# Substitutions in an antibody Fv against a DUF6455 protein

The target is a DUF6455 domain-containing protein from Phyllobacteriaceae.

Target sequence: MGYFKLLDRISNRADLMERMMRKLGVREAVTQMPDAPSVMRNATIRCVSCSHSKECASWLDAATAPAHAPGYCRNRELFEFVADA

Starting Fv, with heavy and light chains each numbered sequentially: VH: QVQLVESGGGVVRPGRSLRLSCAASGFTFSRYDMNWVRQAPGKGLEWVAYISYDRSEKYYRDSVKGRFTISRDDSKNTLYLQMNSLRTEDTAVYYCARDNDDDDDGDDGNGSMDVWGLGTTVTVSS VL: DIVMTQSPLSLSVTPGEPASISCRSSQSLSDYYDILFLDWYLQKPGHSPQLLIYLRFIRASGVPDRFSGSGSGTEYTLKISRVEAEDVGVYYCMQKQEDSYTFGQGTKLEIK

A model of the two together, with the target as the first chain:
């Protein structure tokens, strides 16, 4: 994949991650974690390496007030951690 | 089984030409970007050239620009490297490598070389 | 062009002990969200290279969890929590920026 195409992928996957956090109501909790910039970077990288982006986007379009991320979501442990805290 | 097999290496004098081939099997070759990477005897890895899956982009390391041409024939599942005006510093094992950038389920890859061939040896000497 | 400098160039490790390999870039590789295209490759004796880590942190398929990547700015690290005999070989970091790829010079890992 060309470098600029990889940059576009990062932007698109950061958007999916952001939408997931807002849909789950955990965005504020994640952004208040210690070393939040590193937490956000790592969460974004998990989305960049994810093979379920189209399934994720479709789920985000359809879901209303979900309690949990989909089972395939690589950020599920992060989101459960901050929801329990 | 995903596989890449290089061929076409040999011993040639400086100024001569060689064409390397890389036969791909076990995956949809036409969906993947491809690279050539070389390794001089006792030395490290050195990227040589890149070609996009649709052939719209080709990139070369500066030391080979104008002398080497990367190409692909998707009907034969084969990657090529045409090496002209060979120099002694081109002596190396040449690997083809697949970028992990597209797959059949429609998700993009991550741009890392996840499958490598066995290599073919090019020796340029007088 | 970006130069990738590895250290050490060679190390001997007792089986079961940890190992750490550093890679330094000649300039910062950071981009959006401090994401960069940094890979680690292993070339076992007599074999072609194999991908270990990509996007600085992500293990490739089939790579044991004793391998991990870290780093920021200009310094990046591959760690092996417990070295095994099968880990012998030469390790390379690699970066991609724009239309070029640059490897480090390699680090040879041997069993003591």
């Amino acid at each position: 994949m060309g470098y600029f195409k990889l940059l576009d992928r990062i932007s698109n996957r950061a958007d999916l991650m952001e939408r997931m956090m807002r849909k789950l109501g955990v965005r504020e909790a994640v952004t208040q974690m210690p070393d939040a910039p590193s937490v956000m970077r790592n969460a974004t990288i998990r989305c960049v390496s994810c093979s379920h982006s189209k399934e994720c986007a479709s789920w985000l379009d359809a879901a209303t007030a979900p309690a949990h991320a989909p089972g395939y979501c690589r950020n599920r442990e992060l989101f459960e951690f901050v929801a329990d805290a | 089984q995903v596989q890449l097999v290089e061929s076409g290496g040999g011993v040639v004098r400086p100024g001569r030409s060689l064409r390397l081939s890389c036969a791909a099997s076990g995956f949809t070759f036409s969906r993947y970007d491809m690279n050539w990477v070389r390794q001089a005897p006792g030395k490290g890895l050195e990227w040589v050239a890149y070609i996009s899956y649709d052939r719209s982009e080709k990139y070369y390391r500066d030391s080979v620009k104008g002398r080497f041409t990367i190409s692909r024939d998707d009907s034969k599942n084969t990657l090529y490297l045409q090496m002209n005006s060979l120099r002694t510093e081109d002596t190396a094992v040449y690997y083809c490598a697949r970028d992990n950038d597209d797959d059949d389920d429609g998700d993009d890859g991550n741009g890392s070389m996840d499958v490598w061939g066995l290599g073919t040896t090019v020796t340029v000497s007088s | 062009d970006i130069v990738m400098t590895q250290s050490p160039l060679s190390l001997s490790v007792t089986p079961g002990e940890p190992a750490s390999i550093s890679c330094r870039s000649s300039q910062s590789l950071s981009d959006y969200y401090d994401i960069l295209f940094l890979d680690w490759y292993l070339q076992k004796p007599g074999h072609s290279p194999q991908l270990l880590i990509y996007l600085r942190f992500i293990r490739a398929s089939g790579v044991p969890d004793r391998f991990s990547g870290s780093g920021s700015g200009t310094e990046y690290t591959l760690k092996i929590s417990r070295v095994e005999a099968e880990d012998v070989g030469v390790y390379y970091c690699m970066q991609k920026q724009e239309d070029s790829y640059t490897f480090g010079q390699g680090t040879k890992l041997e069993i003591k």

Every structure here is predicted, and every binding outcome is computed from the modelled interface rather than measured.

## Light Asp34 to Gln and light Gln97 to Lys

What do these substitutions do to predicted affinity? They reduce it. In CDR-L1, light Asp34 forms a salt bridge with target Arg41, which neutral glutamine cannot keep. In CDR-L3, light Gln97 rests against target Tyr3. The mutant has no reliable pose, so the lost charge pairing is only a plausible cause.

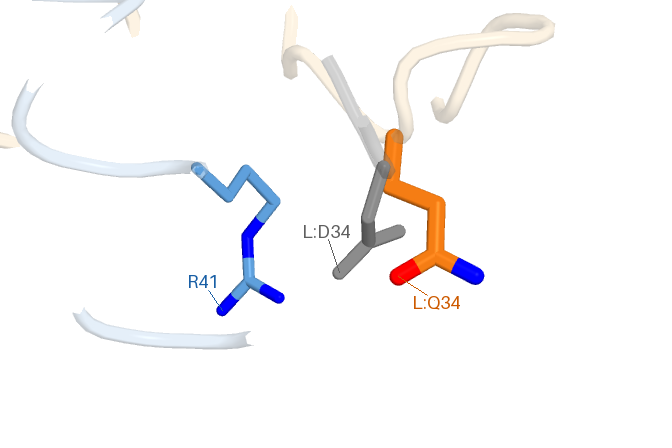
Light Asp34 to Gln beside target Arg41, with the old side chain gray, the new one orange and the target blue. Only one of the repeated predictions is pictured each time, with dashes for its possible hydrogen bonds; the text counts only contacts that most of the models share.

## Light Phe37 to Trp and light Glu98 to Gly

Would this mutant be expected to bind less well than the incumbent, still the starting design? Yes, less well. Light Phe37 in CDR-L1 sits among target Tyr3, Leu6, Leu7 and Ile10, a hydrophobic helix face, and light Glu98 also meets target Tyr3. Tryptophan may be too bulky, or glycine may loosen CDR-L3, but the modelled complex is too uncertain to tell.

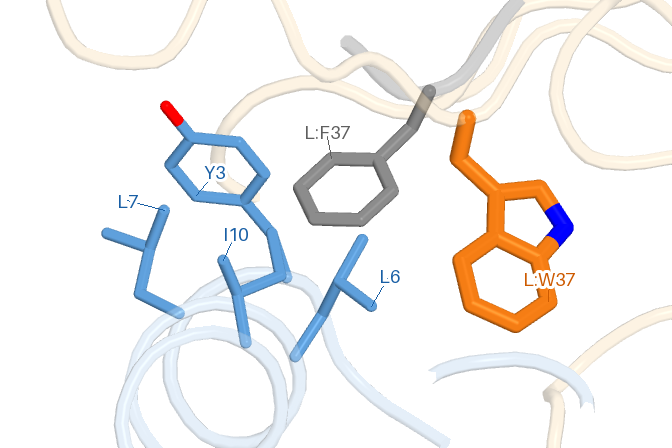
Light Phe37 to Trp with target Tyr3, Leu6, Leu7 and Ile10.

## Heavy Asn110 to His and light Leu55 to Arg

Does predicted binding get worse or better with this pair? Far worse, most likely. Heavy Asn110 in CDR-H3 only grazes target Leu6, while light Leu55 in CDR-L2 lies against target Val48. A long, charged arginine probably suits that nonpolar neighbor poorly, though no dependable pose confirms it.

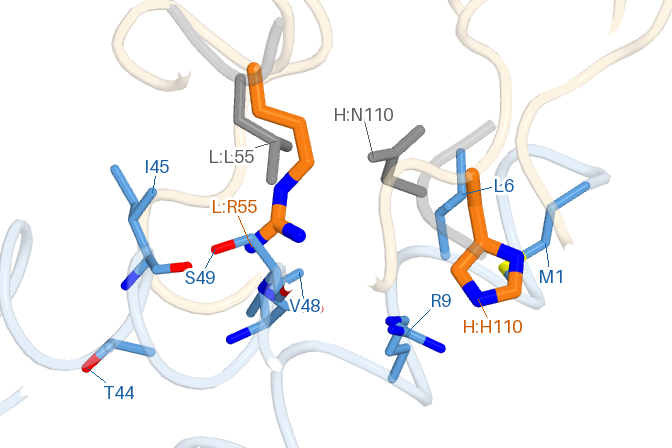
Light Leu55 to Arg and heavy Asn110 to His, overlaid on the earlier pose, with target Leu6, Arg9, Ile45 and Val48.

## Heavy Asp108 to Ser and light Glu98 to Pro

How does modelled affinity respond here? It falls. Heavy Asp108 brushes target Arg9, so serine may give up a weak electrostatic attraction. Proline changes the light-chain contact with target Tyr3. With the mutant's placement unresolved, the two effects cannot be separated.

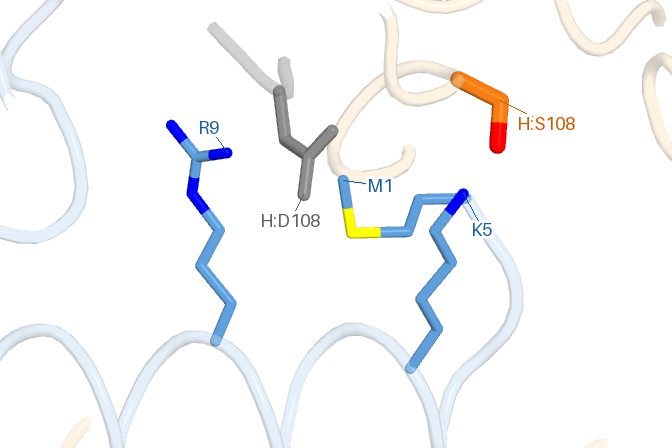
Heavy Asp108 to Ser with target Met1, Lys5 and Arg9.

## Light Leu55 to Ile

Would isoleucine here give weaker predicted binding than the incumbent? Yes, weaker. Light Leu55 touches target Val48, and moving its branch point toward the backbone leaves no convincing pose. Both residues are hydrophobic and equal in size, which suggests that shape matters here.

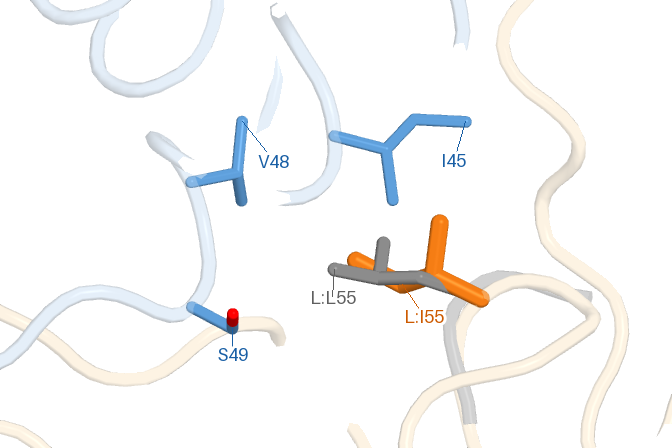
Light Leu55 to Ile with target Ile45, Val48 and Ser49.

## Light Tyr101 to Val

Is computed binding worse or better with valine? Worse, most likely. Light Tyr101 in CDR-L3 hardly reaches target Met1, yet the mutant cannot be placed reliably. So faint a contact does not explain the loss.

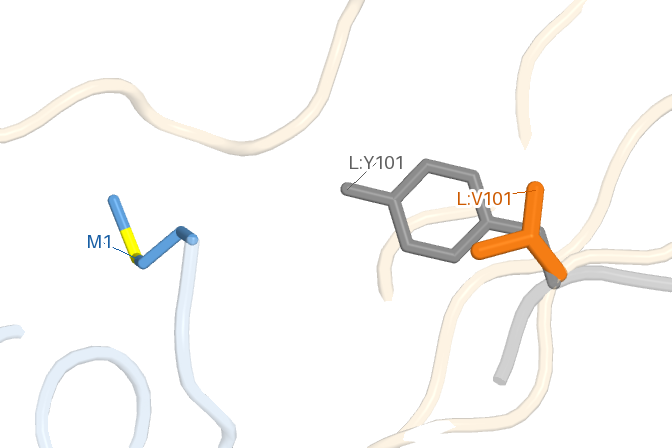
Light Tyr101 to Val near target Met1.

## Heavy Asp33 to Met, light Gln97 to Val and light Glu98 to Tyr

What does this trio do to predicted affinity? It reduces it sharply. Heavy Asp33 in CDR-H1 hydrogen-bonds to the backbone of target Met1, a job methionine does poorly. Both light residues touch target Tyr3. No trustworthy pose emerges, perhaps because several holds on the target's N-terminus change at once.

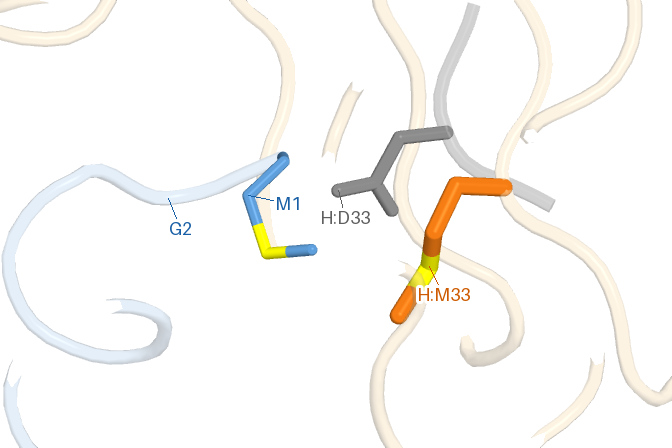
Heavy Asp33 to Met with target Met1 and Gly2.

## Light Ile58 to Leu and light Glu98 to Pro

Would this mutant bind less well than the incumbent? No, it is predicted to bind better, and it becomes the incumbent. In CDR-L2, light Leu58 keeps isoleucine's contact with target Ile45 but drops target Ser49. Light Pro98 touches target Phe4 as well as Tyr3, plausibly because its nonpolar ring suits aromatic neighbors. Heavy Asp103 gains a salt bridge to target Arg13, while light Asp31 loses its hydrogen bond to target Tyr3.

The same proline lost when paired with heavy Ser108, so it cannot take sole credit.

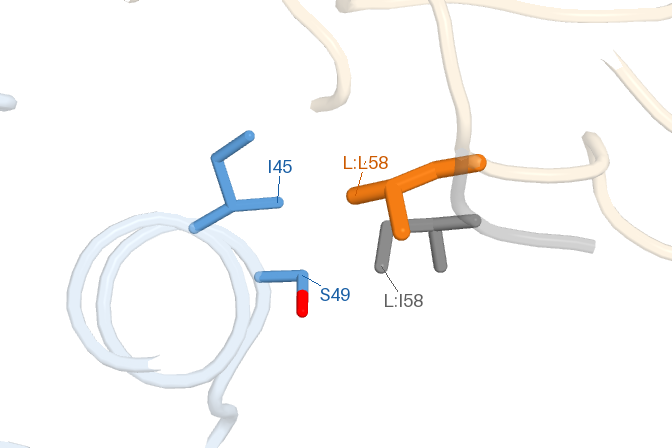
Light Ile58 to Leu with target Ile45 and Ser49.

## Light Asp99 to Tyr

Does tyrosine here make predicted binding worse or better? Worse, most likely. Light Asp99 in CDR-L3 has no stable target contact, whereas tyrosine reaches target Phe4. Heavy Tyr50 gains a hydrogen bond to the backbone of target Gly2, but light Lys96 leaves target Leu6. That loss may outweigh the additions.

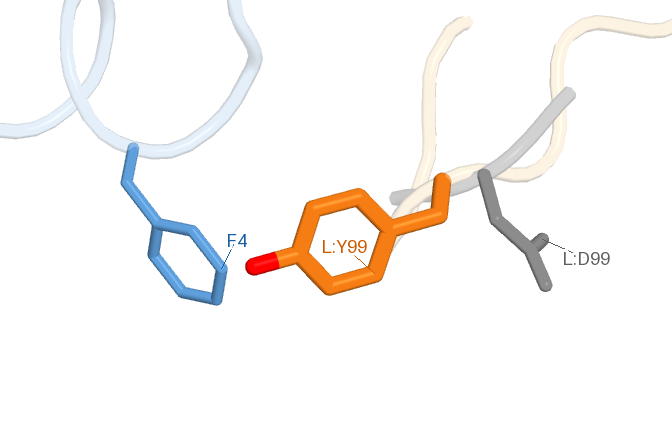
Light Asp99 to Tyr beside target Phe4.

## Light Asp34 to Gly, Phe37 to Leu and Phe57 to Met

What happens to computed affinity with these three? It drops steeply. Glycine removes the salt bridge to target Arg41, and leucine shrinks the side chain facing the target's N-terminal helix. Methionine replaces a CDR-L2 ring lying against target Arg41 and Ile45. The pose becomes uncertain, and any of the three could contribute.

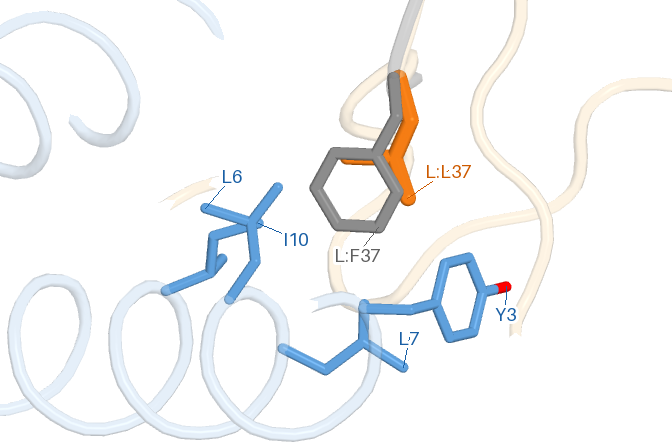
Light Phe37 to Leu with target Tyr3, Leu6, Leu7 and Ile10.

## Light Phe37 to Leu, Arg56 to Glu and Phe57 to Met

Would modelled binding be weaker than the incumbent's? Yes, weaker. Light Arg56 sits near the like charge of target Arg41, and glutamate turns that into a salt bridge. However, light Leu37 loses target Leu7 and Ile10, and light Met57 trades target Arg41 for Asn42. The pose shifts, and light Asp34 stops packing against target Arg41. The better charge match apparently cannot offset the lost packing.

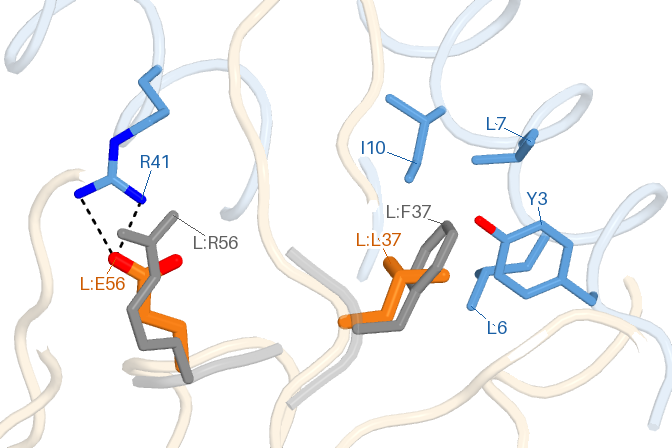
Light Phe37 to Leu and Arg56 to Glu with target Tyr3, Leu6, Leu7, Ile10 and Arg41.

## Heavy Asp101 to Leu and light Phe57 to Met

Is binding expected to get worse or better? Worse, most likely. Heavy Asp101 in CDR-H3 touches target Met1 and forms a salt bridge with target Lys5. Leucine contacts target Gly2, Lys5 and Leu6 but cannot pair charges. Light Met57 keeps target Ile45 and loses Arg41. As the pose moves, heavy Asp107 replaces heavy Asp103 as the partner of target Arg13, so the cause may be spread across the interface.

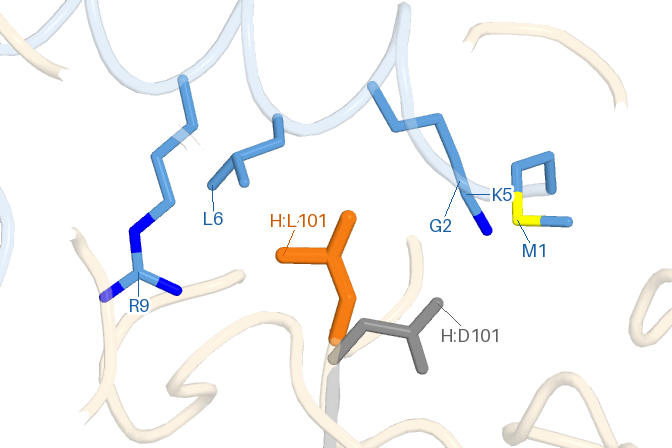
Heavy Asp101 to Leu with target Met1, Gly2, Lys5, Leu6 and Arg9.

## Heavy Gly109 to Pro and light Phe37 to Leu

What does this pair do to expected affinity? It reduces it greatly. The backbone of heavy Gly109 hydrogen-bonds to target Arg9, and rigid proline may distort that stretch of CDR-H3. Light Leu37 again offers the target helix less surface. Without a credible pose, both explanations remain inferences.

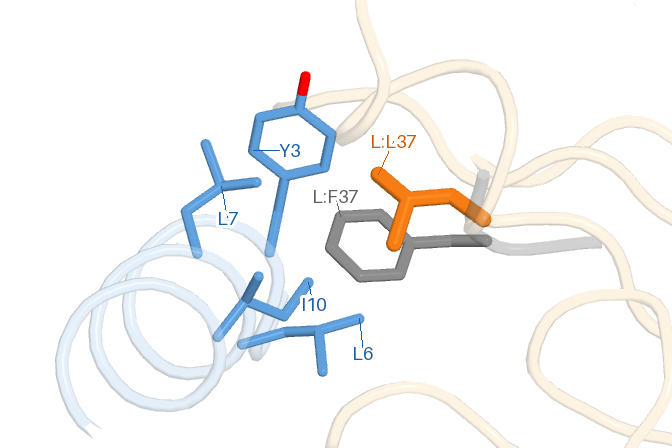
Light Phe37 to Leu beside target Tyr3, Leu6, Leu7 and Ile10.

## Heavy Gly109 to Thr, heavy Gly111 to Leu and light Leu29 to Phe

Would this mutant bind less well than the incumbent? No, predicted binding improves, and all three substitutions carry forward. Heavy Gly111 only skims target Met1 and Leu6, while leucine lies against target Arg9 and Val48. Light Leu29 in CDR-L1 scarcely meets target Tyr3, but phenylalanine's backbone hydrogen-bonds to it. Heavy Thr109 gives up the bond to target Arg9 and holds no steady contact.

Elsewhere, heavy Tyr50 bonds to the backbone of target Met1, and light Phe37 loses target Leu7. Leucine may be filling empty space, though no mutant tests it alone.

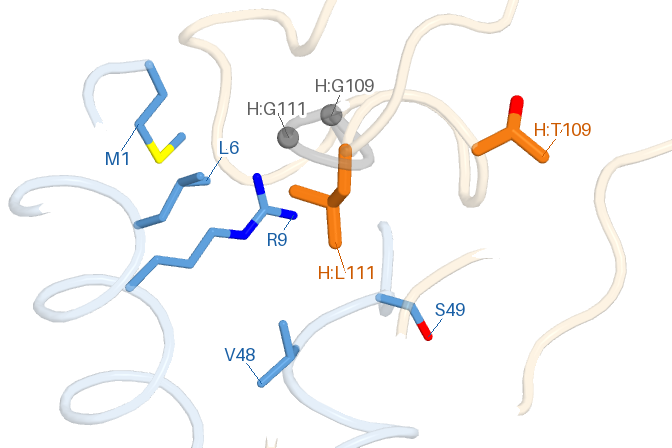
Heavy Gly111 to Leu and Gly109 to Thr with target Met1, Leu6, Arg9, Val48 and Ser49.

## Light Asp31 to Asn

Does asparagine make modelled binding worse or better? Better, most likely, and this mutant becomes the incumbent. Light Asp31 in CDR-L1 lies against target Ile10, while asparagine meets target Leu7. A neutral amide probably costs less to bury beside this hydrophobic face than a carboxylate does. Heavy Asp103 also gains a salt bridge to target Arg9, and light Tyr33 reaches target Ser11.

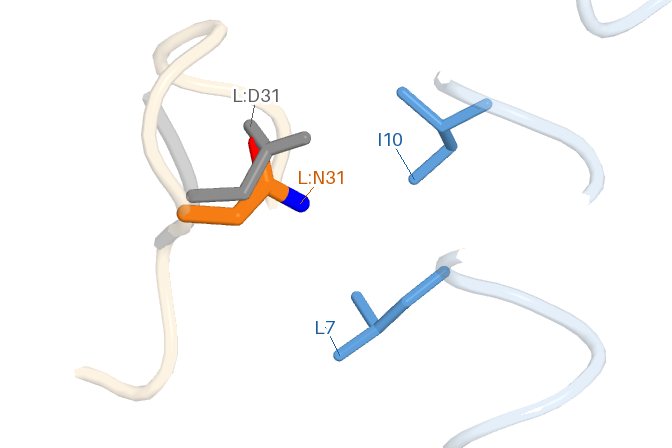
Light Asp31 to Asn with target Leu7 and Ile10.

## Light Phe37 to Leu and Phe57 to Met

What do these substitutions do to predicted affinity? They reduce it sharply. Light Leu37 keeps target Tyr3 and Leu6 but loses Ile10, and light Met57 exchanges target Arg41 for Asn42. The binder repositions, with heavy Asp33 releasing target Met1 as CDR-H2 residues gain contacts there. One or both rings probably help set the pose.

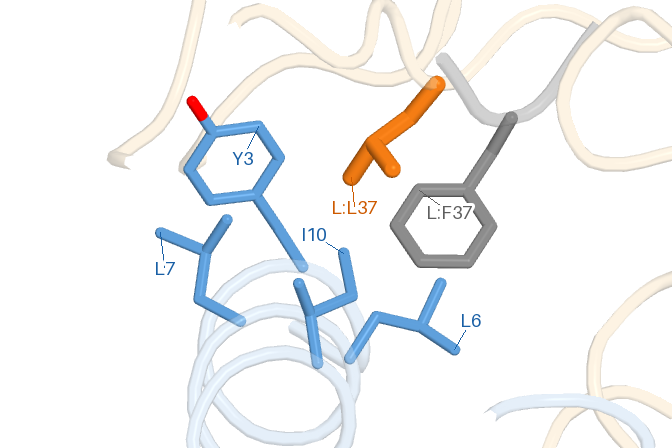
Light Phe37 to Leu among target Tyr3, Leu6, Leu7 and Ile10.

## What this target wants from a binder

The best design carries heavy Gly109 to Thr and Gly111 to Leu, plus light Leu29 to Phe, Asp31 to Asn, Ile58 to Leu and Glu98 to Pro. It is predicted to bind far better than the start, with moderate confidence in its interface.

Its sequence: VH: QVQLVESGGGVVRPGRSLRLSCAASGFTFSRYDMNWVRQAPGKGLEWVAYISYDRSEKYYRDSVKGRFTISRDDSKNTLYLQMNSLRTEDTAVYYCARDNDDDDDGDDTNLSMDVWGLGTTVTVSS VL: DIVMTQSPLSLSVTPGEPASISCRSSQSFSNYYDILFLDWYLQKPGHSPQLLIYLRFLRASGVPDRFSGSGSGTEYTLKISRVEAEDVGVYYCMQKQPDSYTFGQGTKLEIK

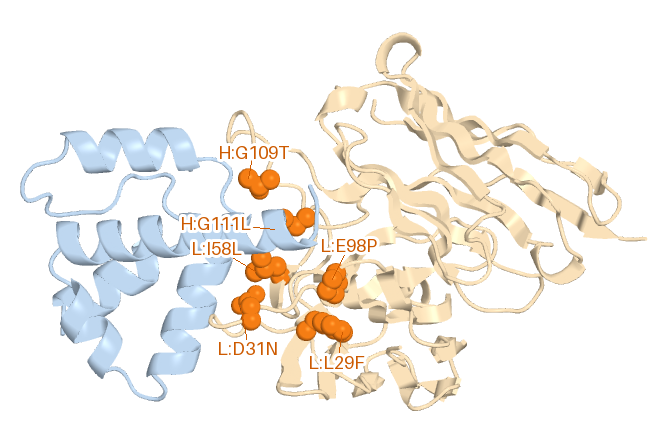
The final complex, with the target pale blue, the binder pale orange and the substituted side chains as orange spheres.

Along the target's N-terminal helix, the predictions favor uncharged partners for the hydrophobic face: light Phe37 against target Tyr3, Leu6 and Ile10, light Pro98 against target Tyr3 and Phe4, and light Asn31 beside target Leu7. Around target Ile45, they favor a nonpolar cluster of light Ile35, Leu55, Phe57 and Leu58. Heavy Leu111 spans target Arg9 and Val48, and in the final model heavy Thr109 touches target Ser49, Cys50 and Ser51.

They also favor acids opposite the target's arginines, with light Asp34 at target Arg41 and heavy Asp103 at target Arg9 and Arg13. Heavy Asp33 and Tyr50 supply hydrogen bonds to the backbone of target Met1.

The clearest substitutions to avoid, each predicted to weaken binding alone, are light Leu55 to Ile, Asp99 to Tyr and Tyr101 to Val. Replacing light Phe37, Phe57 or Asp34, or heavy Asp33, also looks unfavorable, although those changes were modelled only alongside others.